# Fitting a nanobody to the helical face of a GIY-YIG protein

The surface this nanobody covers on its target, a GIY-YIG domain-containing protein, is largely helical, with hydrophobic side chains lying beside several glutamates. All structures here are computed, and each change in binding is a prediction model's assessment of the interface, not a measurement.

Target sequence: MARRKHRYYVYVVVLDDKVWNEARFRRANPDYRFDKPCVYVGMTGLDPDLRFDRHKAGIQANRYVRDYGLRLVPELYEVFNPMPYRGAQEMEVELAIGLREAGYGVWQA

Starting nanobody: QVQLVESGGGLVQAGGSLRLSCAASGFTPGFGIMAWFRRAPGKEREFVAAINLRGGSAFYTDSVKGRFTISRDHAKNTVSLQMNSLRPEDTAVYYCATTTVDRVLLYWGQGTRVTVSA

Modelled complex:
Amino acid sequence: MARRKHRYYVYVVVLDDKVWNEARFRRANPDYRFDKPCVYVGMTGLDPDLRFDRHKAGIQANRYVRDYGLRLVPELYEVFNPMPYRGAQEMEVELAIGLREAGYGVWQA
Amino acid sequence: QVQLVESGGGLVQAGGSLRLSCAASGFTPGFGIMAWFRRAPGKEREFVAAINLRGGSAFYTDSVKGRFTISRDHAKNTVSLQMNSLRPEDTAVYYCATTTVDRVLLYWGQGTRVTVSA
């Protein structure tokens, strides 16, 4: 029975550059180039706008998004939404890889 | 510059088959996902199928599983969508889309029209 479990979303949040003060974030990004943004890449069964609002409110939140999240960057992901769960899962990984290769600081859920 | 060109659309009777192609140029497609989406008149664009270019795994929306097969032709730098057992509800403009390792950007083509008559 279809229960909308096959509608998932990938999203990208730009993070305040102060996230670089976090030691774990730096360790995850040894190739970061300082002229590039820092971002969080995630997936969700919710609308990305709602998921972002929940992060900022501390509800089942990633702490980097809660504390450093500035805005969604829909131009990086919107054409791929919605997707089946496996599709969103693979896209989340590929976006994180591609962003790191472009020199971004990345946190992946 | 990255360019994606869809082809292979047309008019077909229900139960028939079509093969769509997405030709990519200006990028190295060995990394990332290439996907097919479709937009029926008066509806929002919906996901159809995708293939992960690194591992070759494919995934599909439920309504096309078992009928559509996405594949990559390494020699021609193309991704194809084999559509079998077509139904009138498959009528749409079909678009391909991708990301690239060089830039974290989404690219999509102009689309190719598929019309399935009863």

Residues are numbered sequentially along each chain, not by an antibody scheme. At the start, the binder's Ala35, Phe37, Ala97, Thr99 and Leu106 gather around the target's Val79 and Phe80, while its CDR1 and CDR2 loops meet the helix carrying Glu90, Met91 and Glu94. Each design is made from the current lead, the best so far, and compared with it.

## CDR2 beside the target's Glu90

The first design makes the mutation S57Y in CDR2, where the serine only grazes the target's Glu90. It is expected to be a weaker binder than the start, which remains the current lead. The model cannot place this variant with confidence, so no contacts are available to explain the result.

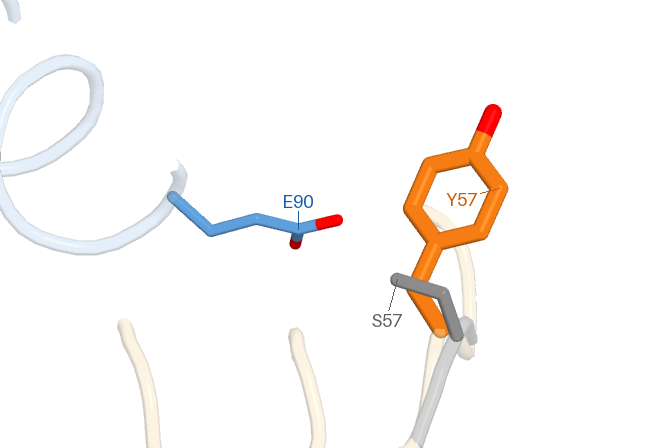
S57Y is laid onto the starting pose near the target's Glu90, with the old side chain gray, the new one orange and the target blue. Here and below, any dashes link polar atoms that lie close in one sampled model; some don't hold up in repeat predictions, and the text doesn't count them.

The next design pairs S57Y with G55S, at a CDR2 glycine that has no consistent target contact. This is a better predicted binder and becomes the current lead. The nanobody shifts, Ser55 hydrogen-bonds to the target's Glu90, and Tyr57 lies against Arg86, Gly87 and Glu90. Only Ser55 separates this design from the previous one, so its bond may support a pose that accommodates the ring.

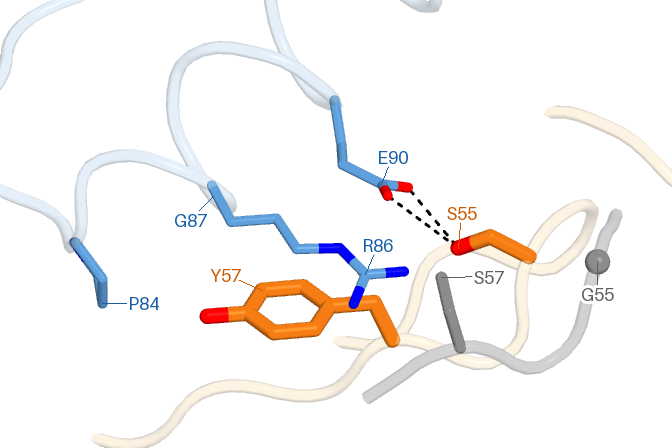
G55S and S57Y appear with the target's Pro84, Arg86, Gly87 and Glu90.

## CDR1 and CDR3 at the rim

F31R replaces a CDR1 phenylalanine that brushes the target's Glu94 and Glu101, while L105S replaces a CDR3 leucine with no lasting contact. The pair is expected to make a stronger binder, and both are kept. Arg31 forms a salt bridge with Glu101, and Ser105 just reaches the target's Leu76. Charge pairing is a plausible reason, although neither mutation is tested alone.

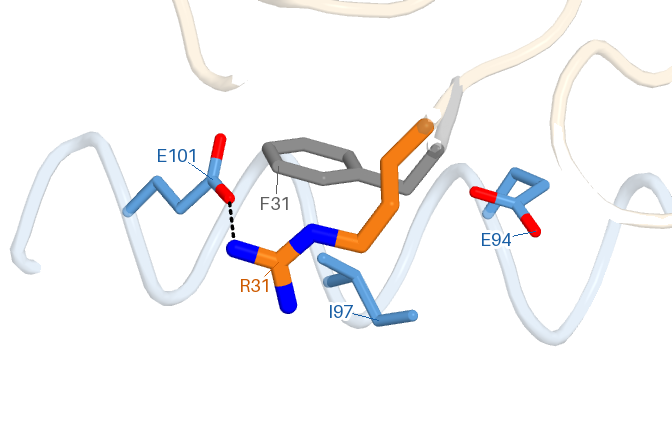
F31R is shown beside the target's Glu94, Ile97 and Glu101.

In CDR3, T100D changes a threonine that makes no regular contact with the target. The result is a better predicted binder and is carried forward. Asp100 hardly meets the target's Leu76, but the backbone of neighboring Val101 now hydrogen-bonds to the target's Tyr104, and Arg31 gains a salt bridge and a hydrogen bond with Glu94. The aspartate may act indirectly, by influencing the shape of its loop.

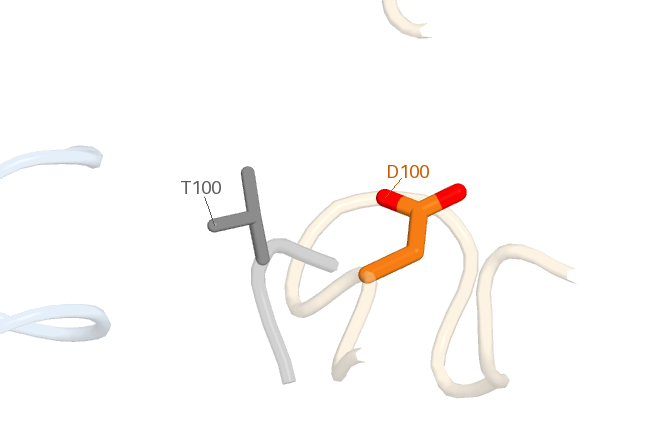
T100D is shown with the old binder laid onto the new pose and no target residue near enough to draw.

## Around the target's Glu94

G32T adds a side chain to a CDR1 glycine whose backbone hydrogen-bonds to the target's Glu94. A poorer predicted binder results, and the mutation is dropped. Thr32 bonds to Glu94 and rests against it, but the binder's Arg31 loses its salt bridges to Glu94 and Glu101, which may outweigh the gain in this pose.

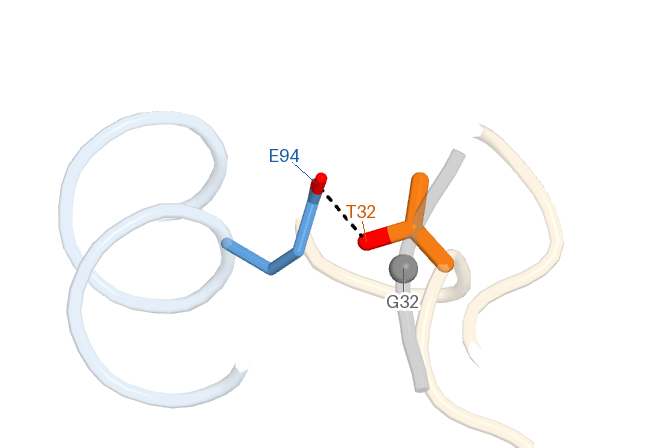
G32T is shown next to the target's Glu94.

Another design combines I33K, at a CDR1 isoleucine resting on the target's Met91 and Glu94, with Y57R, at the tyrosine covering Arg86, Gly87 and Glu90. It is expected to be a far weaker binder, so the current lead stands. No reliable pose emerges. Placing a charge against Met91 could be costly, but the effects of the two mutations cannot be separated.

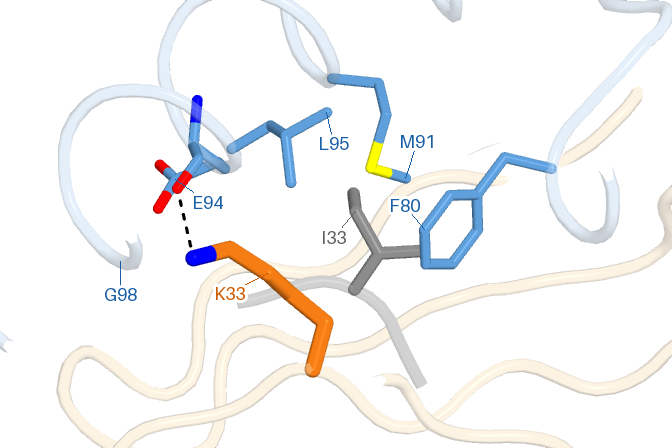
I33K is shown among the target's Phe80, Met91, Glu94 and Leu95.

N52K alters the CDR2 asparagine that hydrogen-bonds to the target's Glu90 and Glu94. This design is a much poorer predicted binder and is set aside. Its pose is also uncertain. Although lysine complements glutamate in charge, it may be too long for a site occupied by a compact amide.

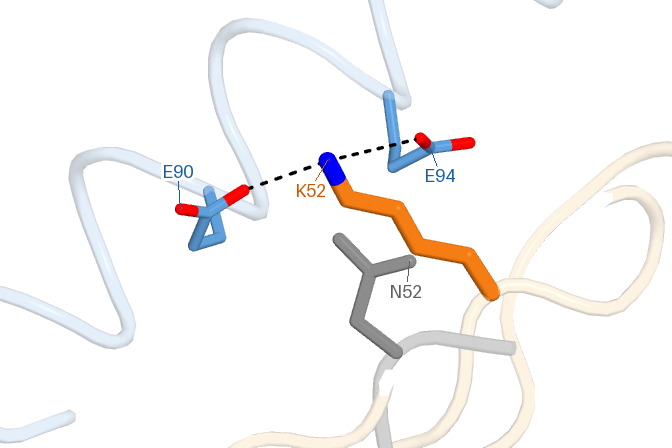
N52K appears with the target's Glu90 and Glu94.

G32Y and I33W together enlarge two CDR1 residues, the glycine bonded to the target's Glu94 and the isoleucine touching Met91 and Glu94. The design is expected to be a weaker binder, and neither mutation is retained. Tyr32 meets the target's Glu94, Ile97 and Glu101, hydrogen-bonding to the last, and Trp33 covers Glu90, Met91 and Glu94. As with G32T, the binder's Arg31 loses its salt bridges, a possible cost of fitting in the larger residues.

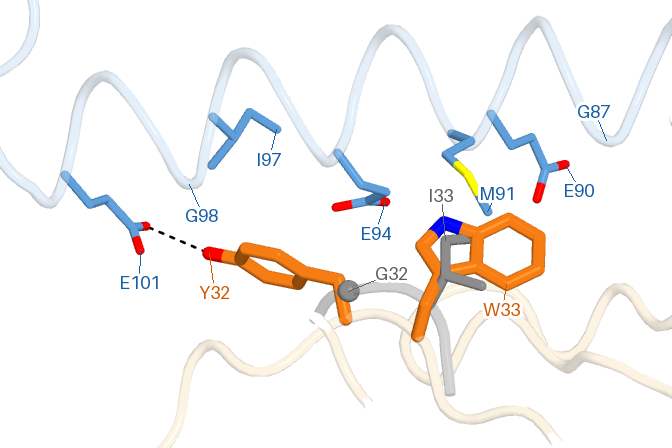
G32Y and I33W are shown with target residues including Met91, Glu94, Ile97 and Glu101.

## CDR3 at the hydrophobic patch

L106G removes a CDR3 side chain that sits against the target's Val79 and Phe80. The design is a better predicted binder and takes over as the current lead. Gly106 makes a backbone-to-backbone hydrogen bond with the target's Glu75, and the pose shifts. The binder's Ile33 now also reaches Phe80 and Leu95, while Arg31 exchanges its salt bridges for contact with the target's Ala102. Losing the leucine probably lets the backbone approach and seats Ile33 more fully.

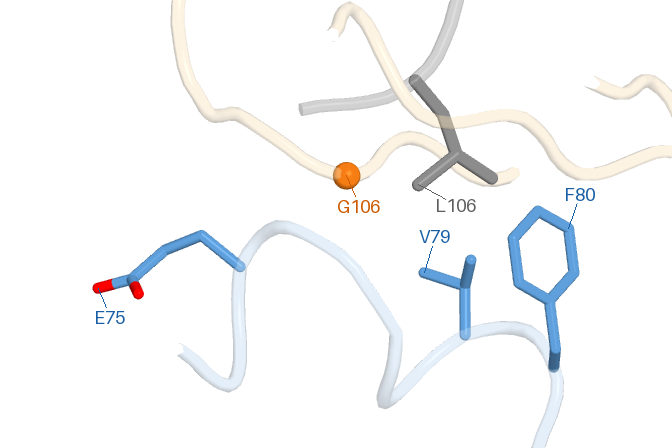
L106G is shown with the target's Glu75, Val79 and Phe80.

## The center of the interface and its flanking loops

I33K is now paired with F59Y. In the current lead, Ile33 touches the target's Phe80, Met91, Glu94 and Leu95, and Phe59 of CDR2 touches Glu90, Met91 and Glu94. The combination is expected to be a much weaker binder and is discarded. In an altered pose, Lys33 keeps only Phe80 and Met91, and Tyr59 moves to the target's Met83 and Pro84. Both designs with Lys33 fare badly, which suggests, without isolating the cause, that charge is unwelcome in this hydrophobic spot.

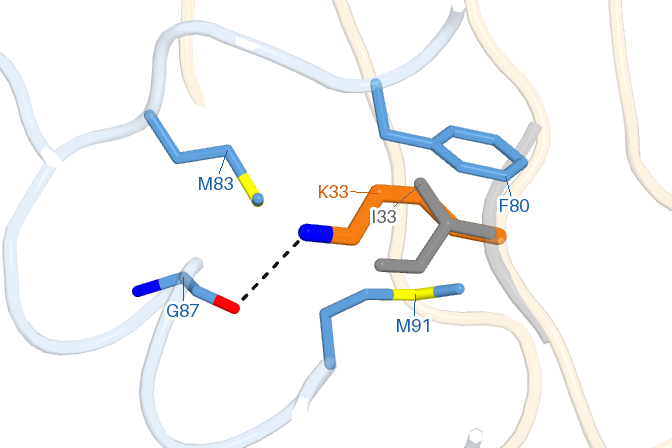
I33K is shown near the target's Phe80, Met83, Gly87 and Met91, with the old binder laid onto the new pose.

D100M replaces the CDR3 aspartate that skims the target's Leu76. It gives a far poorer predicted binder, so Asp100 stays. Met100 finds no stable partner, and the binder's Arg31, Phe59 and Ala97 lose contact with Ala102, Glu94 and Val79, respectively. Direct contacts at position 100 do not explain so large an effect, which again points to a role in loop shape.

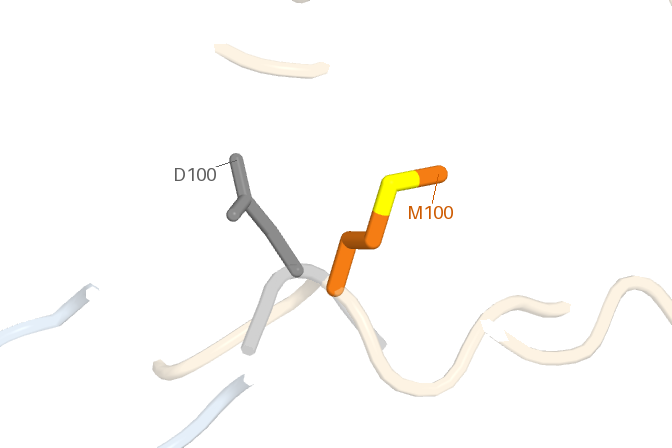
D100M is shown with the old binder laid onto the new pose and no target residue within drawing range.

Y57N shortens the CDR2 tyrosine, which by now hydrogen-bonds to the target's Glu90 and lies across Glu90 and Glu94. The design is expected to be a weaker binder and is not kept. Asn57 touches and bonds to Glu94 but leaves Glu90, probably because it is too short to span both.

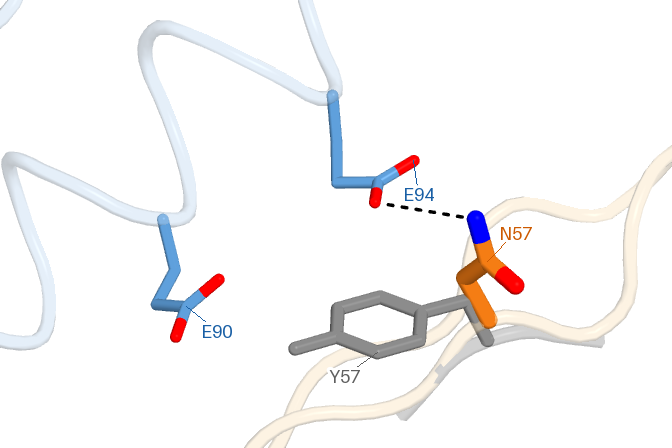
Y57N appears beside the target's Glu90 and Glu94.

F59T takes away the CDR2 ring that covers the target's Glu90, Met91 and Glu94. This is a poorer predicted binder, and the current lead is unchanged. Thr59 sits by the target's Pro84, Arg86 and Gly87 instead. Although the binder's Arg31 regains its bridge to Glu101, Ile33 loses Leu95 and Tyr57 loses its bond to Glu90, so the ring may help hold its neighbors in place.

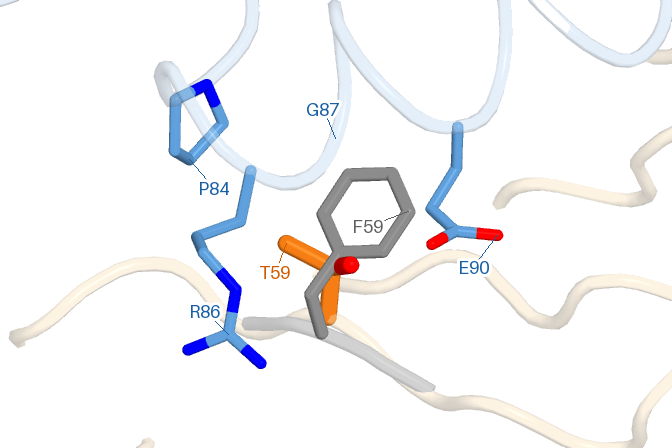
F59T is shown with the target's Pro84, Arg86, Gly87 and Glu90, the old binder laid onto the new pose.

On its own, I33F puts a ring where isoleucine fits among the target's Phe80, Met91, Glu94 and Leu95. A much weaker binder is expected, and Ile33 remains. Phe33 retains only Met91 and Glu94. Since both side chains are hydrophobic, shape appears to matter here as well as chemistry.

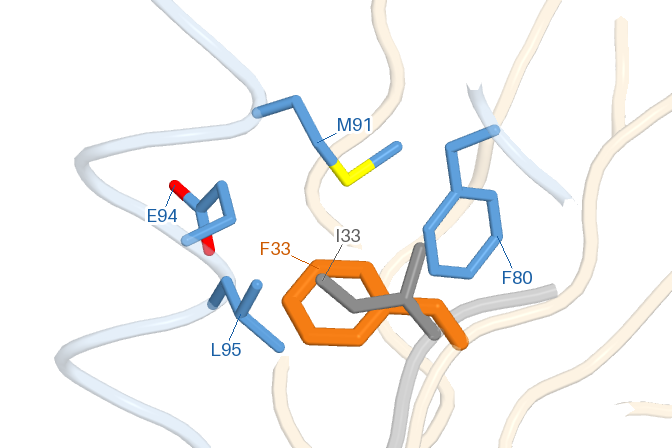
I33F is shown amid the target's Phe80, Met91, Glu94 and Leu95.

N52V and F59L change two CDR2 residues, the asparagine bonded to the target's Glu94 and the phenylalanine over Glu90, Met91 and Glu94. Together they make a far poorer predicted binder and are left behind. Val52 touches Glu94 but its side chain cannot hydrogen-bond, Leu59 reaches only the target's Gly87, and Tyr57 loses its bond to Glu90. Lost polar bonds and reduced packing may both contribute.

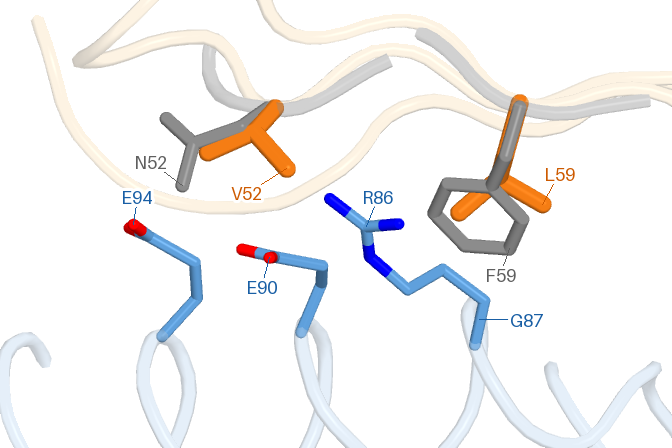
N52V and F59L are shown by the target's Arg86, Gly87, Glu90 and Glu94, with the old binder laid onto the new pose.

## Along the target helix toward Ala102

G32Y returns by itself, at a CDR1 glycine that no longer has a steady target contact. The design is expected to be a stronger binder and becomes the current lead. Tyr32 lies on the target's Gly98, Glu101 and Ala102, taking over the last from Arg31, and the binder's Val101 settles against Tyr104. The ring probably fills open surface. Its earlier appearance came with Trp33, and in a pose where Arg31 had salt bridges to lose, so either difference could explain the contrast.

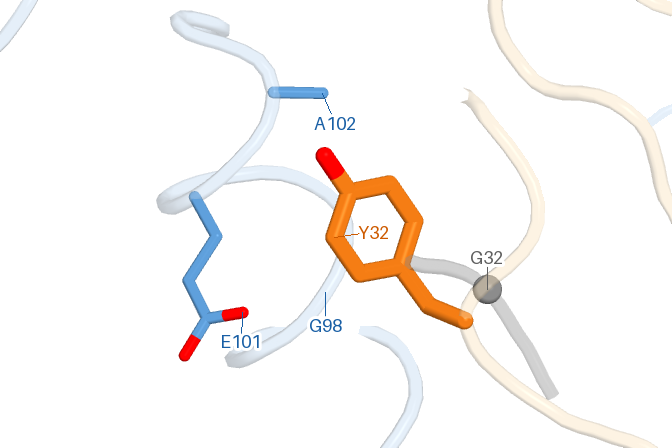
G32Y is shown with the target's Gly98, Glu101 and Ala102.

I33V trims the isoleucine contacting the target's Phe80, Met91, Glu94 and Leu95, while V101L lengthens a CDR3 valine contacting Leu76, Leu99 and Tyr104. The outcome is a poorer predicted binder, so neither is adopted. Val33 loses Phe80 and Leu95. Leu101 keeps the backbone bond to Tyr104 but now lies against the target's Gly98, Leu99 and Ala102. Either change in hydrophobic fit could be responsible.

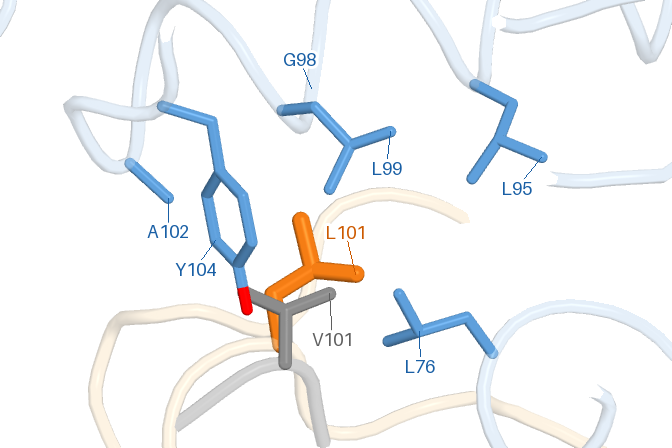
V101L is shown with target residues including Leu76, Leu99, Ala102 and Tyr104.

R31L changes a CDR1 arginine now without a regular partner, and Y57R changes the tyrosine spanning the target's Glu90 and Glu94. The design is a comparable predicted binder, and the current lead holds. Leu31 has no consistent contact either, while Arg57 forms a salt bridge with Glu94 that may make up for the lost ring. This hints that Lys33 was the greater burden in the earlier pairing with Y57R, though the background differs.

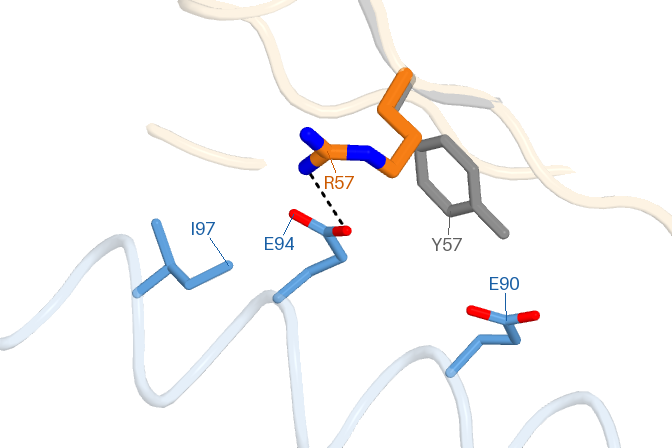
Y57R is shown near the target's Glu90, Glu94 and Ile97.

## The interface as a whole

The best design of the series carries F31R, G32Y, G55S, S57Y, T100D, L105S and L106G. It is expected to be a far stronger binder than the start, and its interface is modelled with confidence.

Final nanobody: QVQLVESGGGLVQAGGSLRLSCAASGFTPGRYIMAWFRRAPGKEREFVAAINLRSGYAFYTDSVKGRFTISRDHAKNTVSLQMNSLRPEDTAVYYCATTDVDRVSGYWGQGTRVTVSA

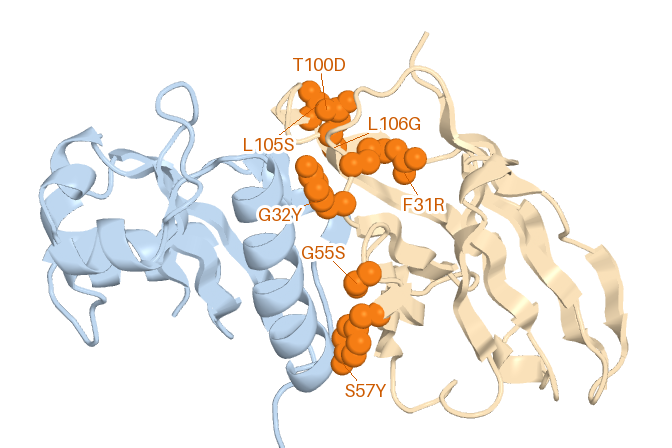
The final complex is shown with the target pale blue, the binder pale orange and the side chains that differ from the start as orange spheres.

The predictions favor a binder that covers the target's Val79 and Phe80, here with Ala35, Phe37, Ala97, Thr99 and Trp108, and fits an isoleucine at position 33 among Phe80, Met91 and Leu95. Toward the target's Glu90 and Glu94, they favor a compact hydrogen-bonding residue at 52, phenylalanine at 59 and a long polar side chain at 57, where tyrosine helps once Ser55 accompanies it and arginine appears tolerable. In CDR3, the preferred designs have Asp100, Val101 against the target's Leu76, Leu99 and Tyr104, and Gly106 bonded to the backbone of Glu75. In that pose, tyrosine at 32 extends the interface to the target's Ala102.

The predictions disfavor every design that replaces the binder's Ile33, Asn52 or Phe59, although several of these carry a second mutation. They also argue against methionine at 100, despite its scant contact with the target, and against adding lysine simply because glutamates are nearby.